Designing a minibinder for a Streptococcus specificity domain protein

A phenylalanine juts from a long helix of the target, offering an aromatic ring amid a mix of charged and nonpolar side chains. The target is a Type I restriction modification DNA specificity domain-containing protein from Streptococcus, possibly just one domain of it.

Target sequence: MSGETSKTTSIKVVDLFDLTVSTNSSKFTKTFVKENSGDIPVYGASSDSLPSYGYVKDNAVIIDKDGKHEFPVRYFENCLTYNIDGLAGYVFYHEGRFSLSEKVRPLVIKEEYADKVNPLYLKQVLEPIFRSHVKGRKGENGKNEYTKLNTSMIKDLEVVLPLTSSGEIDLAKQNQIVKNSQIILEMKNNIEKKGYRFIQSNLDFNSNNVPYIYIYI

Starting minibinder: GDAGLPPDQKAYRKKLRKKMKKDLKDLTDASNEAYNFAVKLKGEGSLMAVHRKQFRRIAQVLKDFVSIFRKLKAKEGVVKINGIYLAIMAVL

Predicted structure:
């Protein structure tokens, strides 16, 4: 276990989340979203948190081709999600009201844990675990991934949660870890930006001193 | 470097060198700041240990590079700087 004074516990995904909460059917297409547009973001199975399906109106209802069956669009609020198909295993937390394609499932935190866990901490811990358990083609030359990760594949995976000295789930520690992770990401971005800036100013200086026939290695 | 250039061109090249040195200093300062932050987290468990090792490595790469920077020829400088940038990005 990590840290000389830190206590932790492990909990199964199936014990932390209600995995019976369904996503939308394959009838919930990009075309349907375009034809029923609004302000509610719809997420597909991508590697970023952008709404790849666009924006749908609230309370939308899918009517099948025979006109006899109605399938209300499922909406979620302040909820973790993960990709089950395509680019599987990525985990996101979405604030506010949103909807999902059939290739993305909600990860609904059970009520008994709702005020004991930070969703961004869970995202941070779960995503590496889920990504390492996907099945399928990871890509031939570093792209064109097609992977799957259904609920039966994740249910017994474990999340490590910090504990207080009294043995309770430590939400404050989760909050601190999330805050520190955000600061680290900002520092990494800053280093990258400054590195690129230095590369450019070095090229500018050297370009005014040597022939332009130099090539990169 | 600048010896033998016309005065206006010499002044321009001095400005470019000053900009380049400033950008290297800013990069080095950002790297040291990140490492110092990560060191403050050493008692917060292994979740942060990876980031601490990454920043330590970047800081060391830059420290080693700064120590030889003034002696690099232009051709060697471009190759070495690209290599250092790539090494930093690979760690990140």
């Amino acid at each position: 276990m990590s840290g000389e004074t830190s206590k932790t516990t492990s909990i199964k995904v199936v014990d932390l989340f209600d995995l019976t909460v369904s996503t939308n059917s394959s009838k919930f297409t990009k075309t349907f979203v375009k034809e029923n547009s609004g302000d509610i973001p719809v997420y597909g199975a991508s590697s970023d948190s952008l709404p790849s399906y666009g924006y749908v109106k609230d309370n939308a209802v899918i009517i099948d081709k025979d006109g006899k069956h109605e399938f209300p669009v499922r909406y979620f609020e302040n909820c973790l999600t993960y990709n089950i198909d395509g680019l599987a295993g990525y985990v996101f937390y979405h604030e506010g009201r949103f909807s999902l394609s059939e290739k993305v499932r909600p990860l609904v935190i059970k009520e008994e844990y709702a005020d004991k866990v930070n969703p961004l901490y869970l995202k941070q811990v779960l995503e590496p675990i889920f990504r390492s358990h996907v099945k399928g083609r990871k890509g031939e030359n570093g792209k064109n991934e097609y992977t799957k990760l259904n609920t039966s594949m994740i249910k017994d995976l474990e999340v490590v949660l910090p504990l207080t000295s009294s043995g309770e789930i430590d939400l404050a520690k989760q909050n601190q870890i999330v805050k520190n992770s955000q600061i680290i990401l900002e520092m990494k971005n800053n280093i990258e930006k400054k590195g690129y800036r230095f590369i450019q100013s070095n090229l500018d200086f050297n370009s005014n001193n040597v022939p332009y026939i130099y090539i990169y290695i | 470097g600048d010896a033998g250039l016309p005065p206006d061109q010499k002044a321009y090249r001095k400005k470019l060198r000053k900009k380049m040195k400033k950008d290297l200093k800013d990069l080095t300062d950002a790297s040291n700041e990140a490492y110092n932050f990560a060191v403050k987290l050493k008692g917060e468990g292994s979740l942060m240990a990876v980031h601490r090792k990454q920043f330590r490595r970047i800081a060391q790469v830059l420290k080693d590079f700064v120590s030889i920077f003034r002696k690099l020829k232009a051709k060697e400088g471009v190759v070495k700087i690209n290599g250092i940038y790539l090494a930093i990005m690979a760690v990140l």

That phenylalanine is F198. The binder has 92 residues, so every higher number below belongs to the target. Initially, binder helix 1 runs along the site, placing M20, L24 and L27 against F198, while helices 2 and 3 add further contacts. All structures here are modeled, and each effect on binding is a prediction, not a measurement. Every round applies swaps to the parent, the best design so far.

1. Q: What does L16E+M20I do in helix 1? A: It is predicted to weaken binding. L16 and M20 both lie against target F205 in the parent, but E16 only grazes S201, I20 only grazes F198, and the binder shifts. Lost nonpolar packing is a likely cause, though neither swap can be singled out.

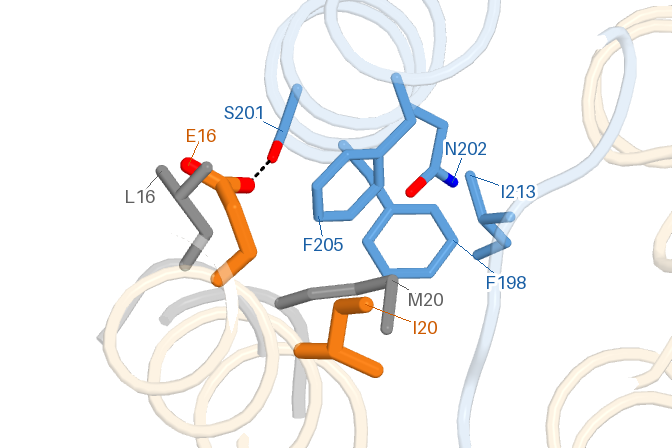
M20I+L16E with the old binder laid onto the new pose, showing old side chains in gray, new ones in orange and target residues, including F198 and F205, in blue. Throughout, dashed lines are the polar contacts of just the one model drawn; some don't hold up in repeat predictions, and the text doesn't count them.

2. Q: How do the methionines of L16M+E44M fare? A: Predicted affinity falls sharply. In the parent, L16 touches target D204, F205 and N208, and E44 hydrogen bonds to N180. The variant cannot be placed reliably, so no new contacts explain the drop.

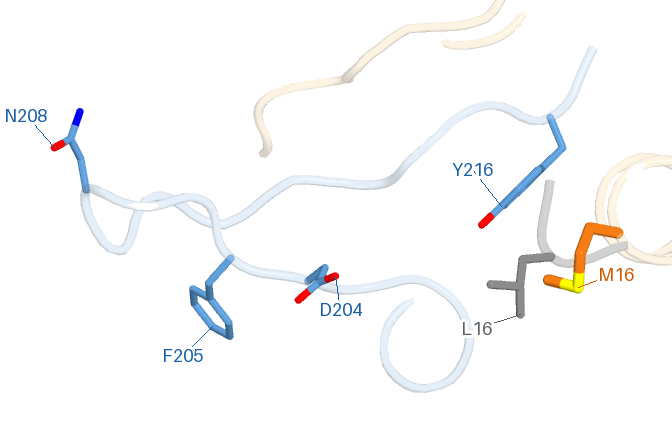
L16M beside target D204, F205, N208 and Y216.

3. Q: What about L27Q+M48Y, in helix 1 and the following loop? A: The pair is predicted to strengthen binding and becomes the parent. Q27 keeps leucine's contacts with target K194 and G195 but releases I191 and F198, while Y48 loses methionine's hold on I177 and N180. The binder resettles, bringing A30 onto I191, V50 onto Q124 and H51 onto I177. This new seating may be the benefit.

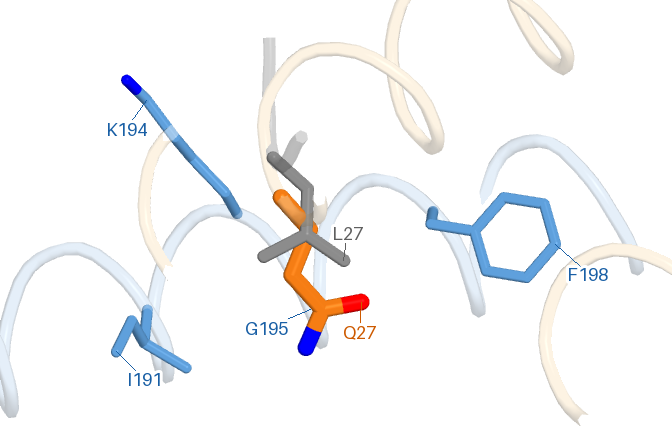
L27Q with target I191, K194, G195 and F198.

4. Q: How does helix 1 respond to the new charges of L16R+R17E? A: They are strongly disfavored by the calculation. Both original residues rest on target F205, and the variant finds no dependable pose. Plausibly, the ring prefers leucine and the long carbon stem of R17 to this arrangement.

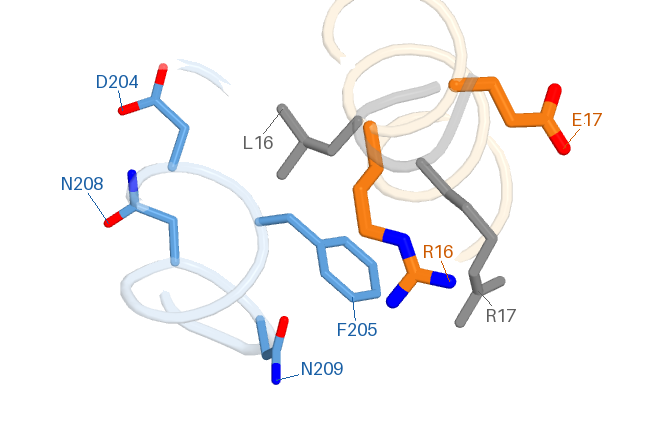
L16R+R17E laid onto the parent's pose, near target D204 and F205.

5. Q: What happens when R13T+R57N replaces an arginine in each of helices 1 and 2? A: This is expected to reduce affinity greatly, and the binder's placement becomes uncertain. In the parent, R13 lies on target F205 and hydrogen bonds to N209, whereas R57 merely brushes K188. Threonine's short reach is the likelier problem.

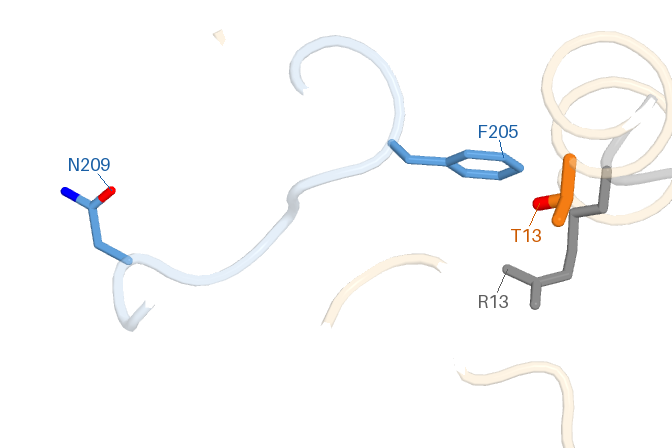
R13T beside target F205 and N209.

6. Q: Where does E44V+I68Q lead? A: Predicted binding is much weaker, with no trustworthy pose. E44 has no stable partner in this parent, but I68 in helix 2 meets target I199. A polar amide may be a poor substitute in that hydrocarbon pairing.

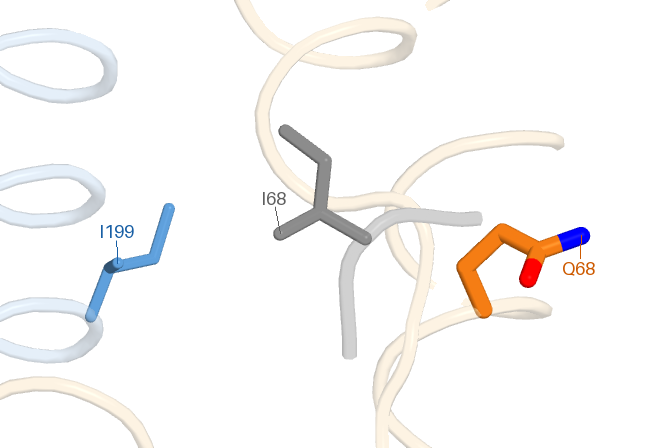
I68Q laid onto the parent's pose, next to target I199.

7. Q: What is the effect of M20N+I58A, in helices 1 and 2? A: It is predicted to be very harmful. M20 spans target F198, S201, N202 and F205; in a different pose, N20 retains F198 and hydrogen bonds to the Y216 backbone. I58 leans on K188, while A58 scarcely reaches I191. Both swaps remove nonpolar surface, which probably matters.

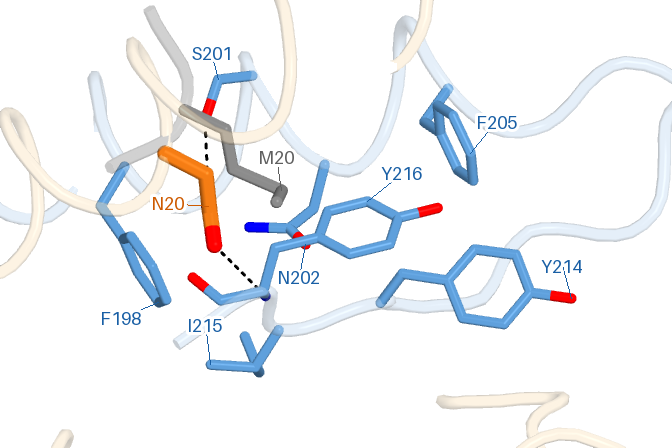
M20N with target residues including F198, F205 and Y216.

8. Q: What if leucine returns to helix 1 in Q27L+S31A? A: Predicted affinity falls. L27 regains target I191 and F198, and position 31 stays marginal. However, the binder shifts and loses the A30, V50 and H51 contacts gained in round 3. Fuller local packing may come at the expense of the overall fit.

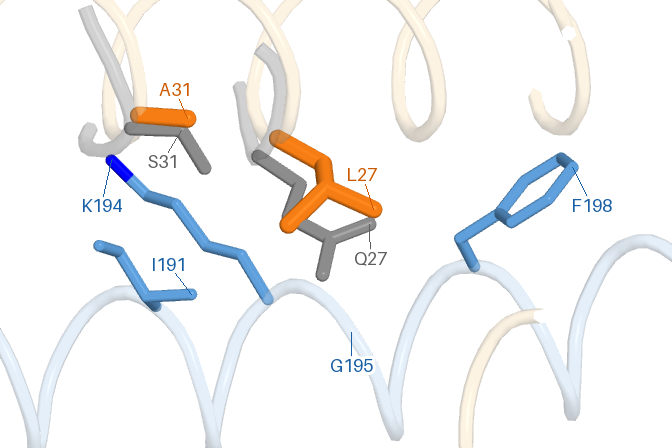
Q27L+S31A near target I191, K194, G195 and F198.

9. Q: How does Y12E+V61T compare with the parent? A: The calculation disfavors it heavily. Y12 in helix 1 skims target N208, and V61 in helix 2 sits against K188 and E192. Neither replacement holds a contact in the shifted pose. Valine may suit the carbon stems of those charged residues better than polar threonine does.

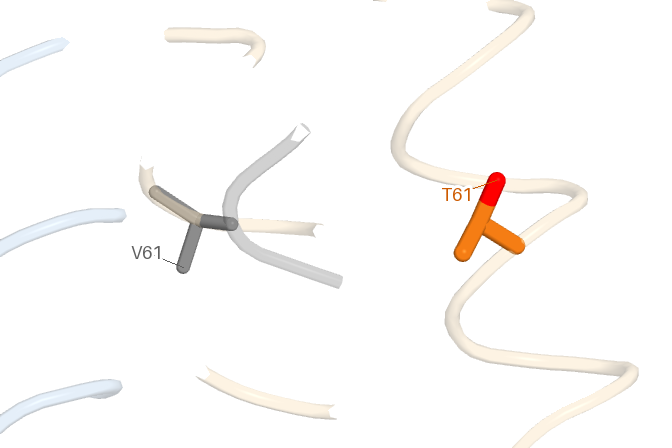
V61T with the old binder laid onto the new pose and no target residue close enough to draw.

10. Q: What comes of Y12R+D23N, both in helix 1? A: A large loss of affinity is predicted. N23 preserves aspartate's packing on target R197 and F198 and its hydrogen bond to S201, while R12 loses only a faint contact. The binder shifts and R17 leaves F205, but the swapped residues' own contacts do not explain so large an effect.

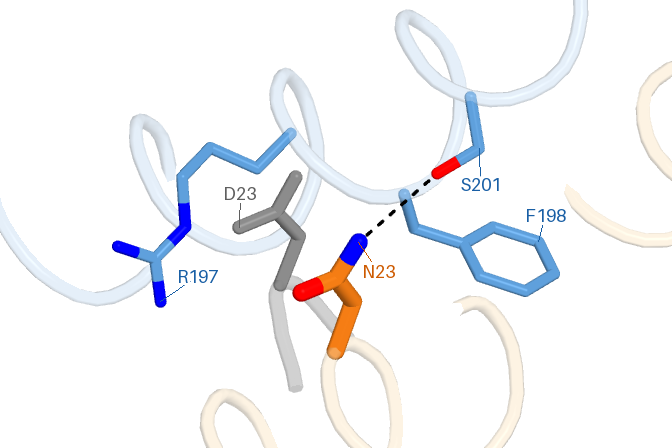
D23N with target R197, F198 and S201.

11. Q: What does Q27L+S67K do? A: It is expected to reduce affinity. Position 67 in helix 2 makes no lasting contact either way. L27 picks up target F198, and the binder again slides away from the contacts gained in round 3.

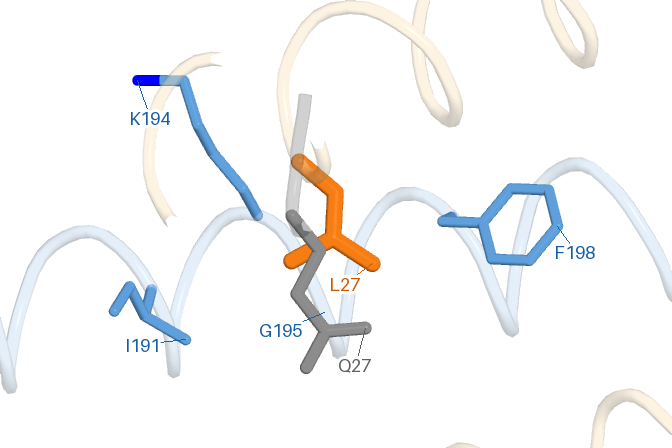
Q27L beside target I191, K194, G195 and F198.

12. Q: And G1S+Q27L, which also alters the chain's first residue? A: This is predicted to weaken binding. Position 1 stays off the target, while L27 recovers I191 and F198 with the same losses elsewhere. Three different companion swaps now give the same result, which points to L27 encouraging a less favorable seating.

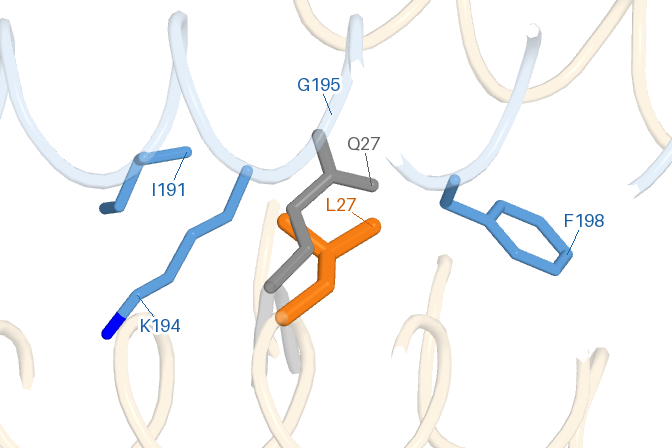
Q27L among target I191, K194, G195 and F198.

13. Q: How do the larger side chains of A30L+I58R fare in helices 1 and 2? A: Predicted affinity drops steeply. Position 30 moves from target I191 to K194, position 58 moves from K188 to I191, and R13 and R17 both leave F205. Putting arginine near the positive K188 may drive the shift, though the swaps are not separated.

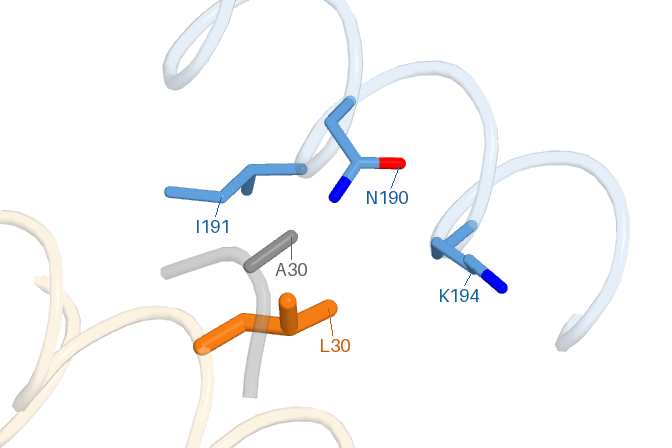
A30L near target N190, I191 and K194.

14. Q: What follows from M20L+E33Y in helix 1? A: It is predicted to be highly harmful, and no reliable pose emerges. E33 hardly meets target M187, whereas M20 stretches from F198 to F205. Isoleucine, asparagine and leucine at 20 all appear in disfavored pairs, suggesting that methionine's flexible, unbranched length matters.

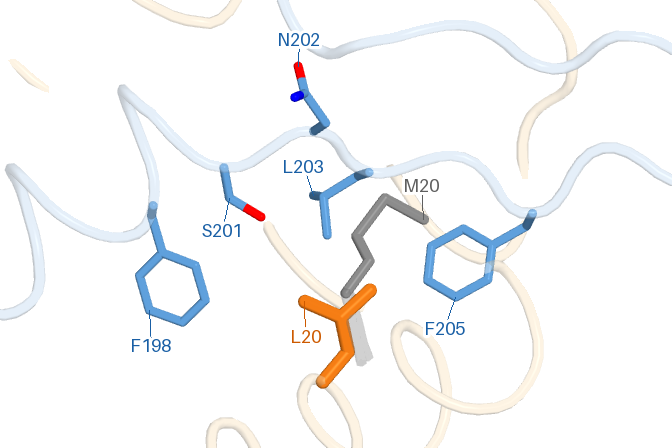
M20L with target F198, S201, N202, L203 and F205.

15. Q: What happens when Y48E+R57E puts glutamates in the loop and helix 2? A: The pair is expected to enhance affinity and is carried forward as the parent. Where Y48 had no regular partner, E48 forms a salt bridge with target K173 and touches I177. Binder H51 gains a hydrogen bond to the I177 backbone, and position 57 still just skirts K188. Negative charge near these lysines plausibly helps, and either swap may contribute.

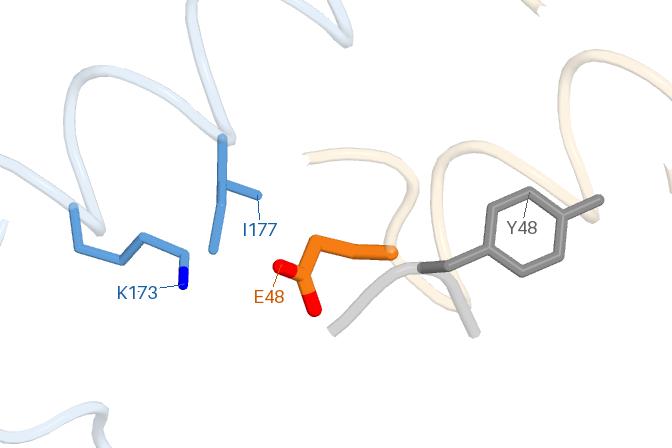
Y48E beside target K173 and I177.

16. Q: What if Q27G+A30F moves bulk along helix 1? A: Predicted affinity is about unchanged, so the parent stays. G27 gives up most of glutamine's contact, while F30 trades alanine's contact with target I191 for N190 and K194. The effects may cancel, and Q27 appears dispensable in this combination.

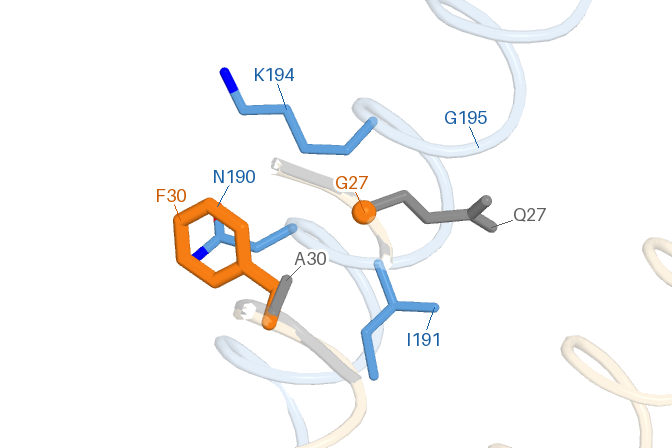
A30F+Q27G with target N190, I191, K194 and G195.

17. Q: How does L24Q+F65Y, in helices 1 and 2, turn out? A: It is predicted to be harmless but brings no clear gain, and the parent is kept. Q24 touches target F198 as leucine does. Y65 exchanges Y196 for I191 and hydrogen bonds to the E192 backbone, a gain perhaps offset as binder F37 leaves N180 and F69 leaves I199.

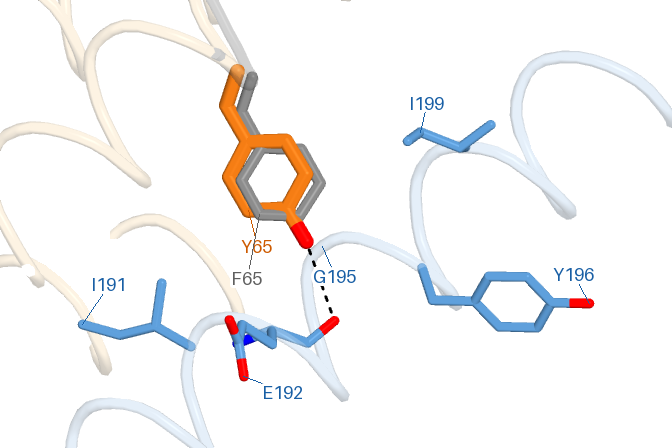
F65Y among target I191, E192, G195, Y196 and I199.

The best design comes from round 15. It differs from the start by L27Q+M48E+R57E and is predicted to bind far better, with a confidently modeled interface.

Final sequence: GDAGLPPDQKAYRKKLRKKMKKDLKDQTDASNEAYNFAVKLKGEGSLEAVHRKQFREIAQVLKDFVSIFRKLKAKEGVVKINGIYLAIMAVL

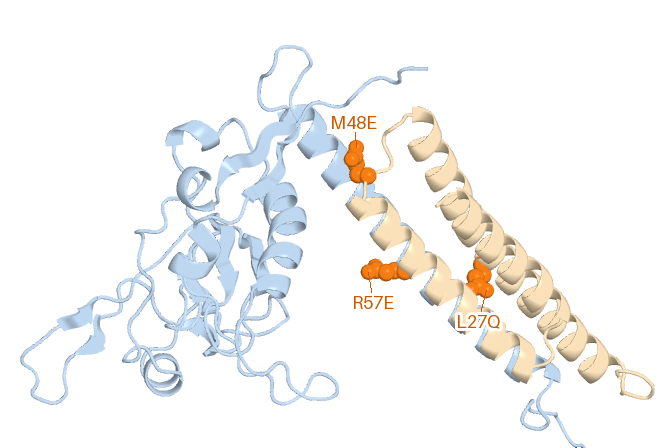
The final complex, with the target pale blue, the binder pale orange and side chains that differ from the start as orange spheres.

The predictions favor a binder that lays nonpolar side chains along the target's long helix. Helix 1 covers F198 and F205 with leucine at 16, methionine at 20 and long arginines at 13 and 17, while D23 hydrogen bonds to S201 and aromatic F37 covers I183, I184 and M187. Helix 2 lines the stretch from K188 to I199 with I58, V61, an aromatic ring at 65 and I68, and its polar H51 and Q54 hydrogen bond to S181. Glutamine is preferred to leucine at 27, and the glutamate pair at 48 and 57 is favored near target lysines.

Because the swaps come in pairs, these preferences are inferences. The calculations argue against replacing M20 or L16, shortening R13, replacing Y12 with a charged residue, or making the nonpolar face of helix 2 polar. They also favor judging a swap by the whole pose, since an added local contact can accompany weaker predicted binding.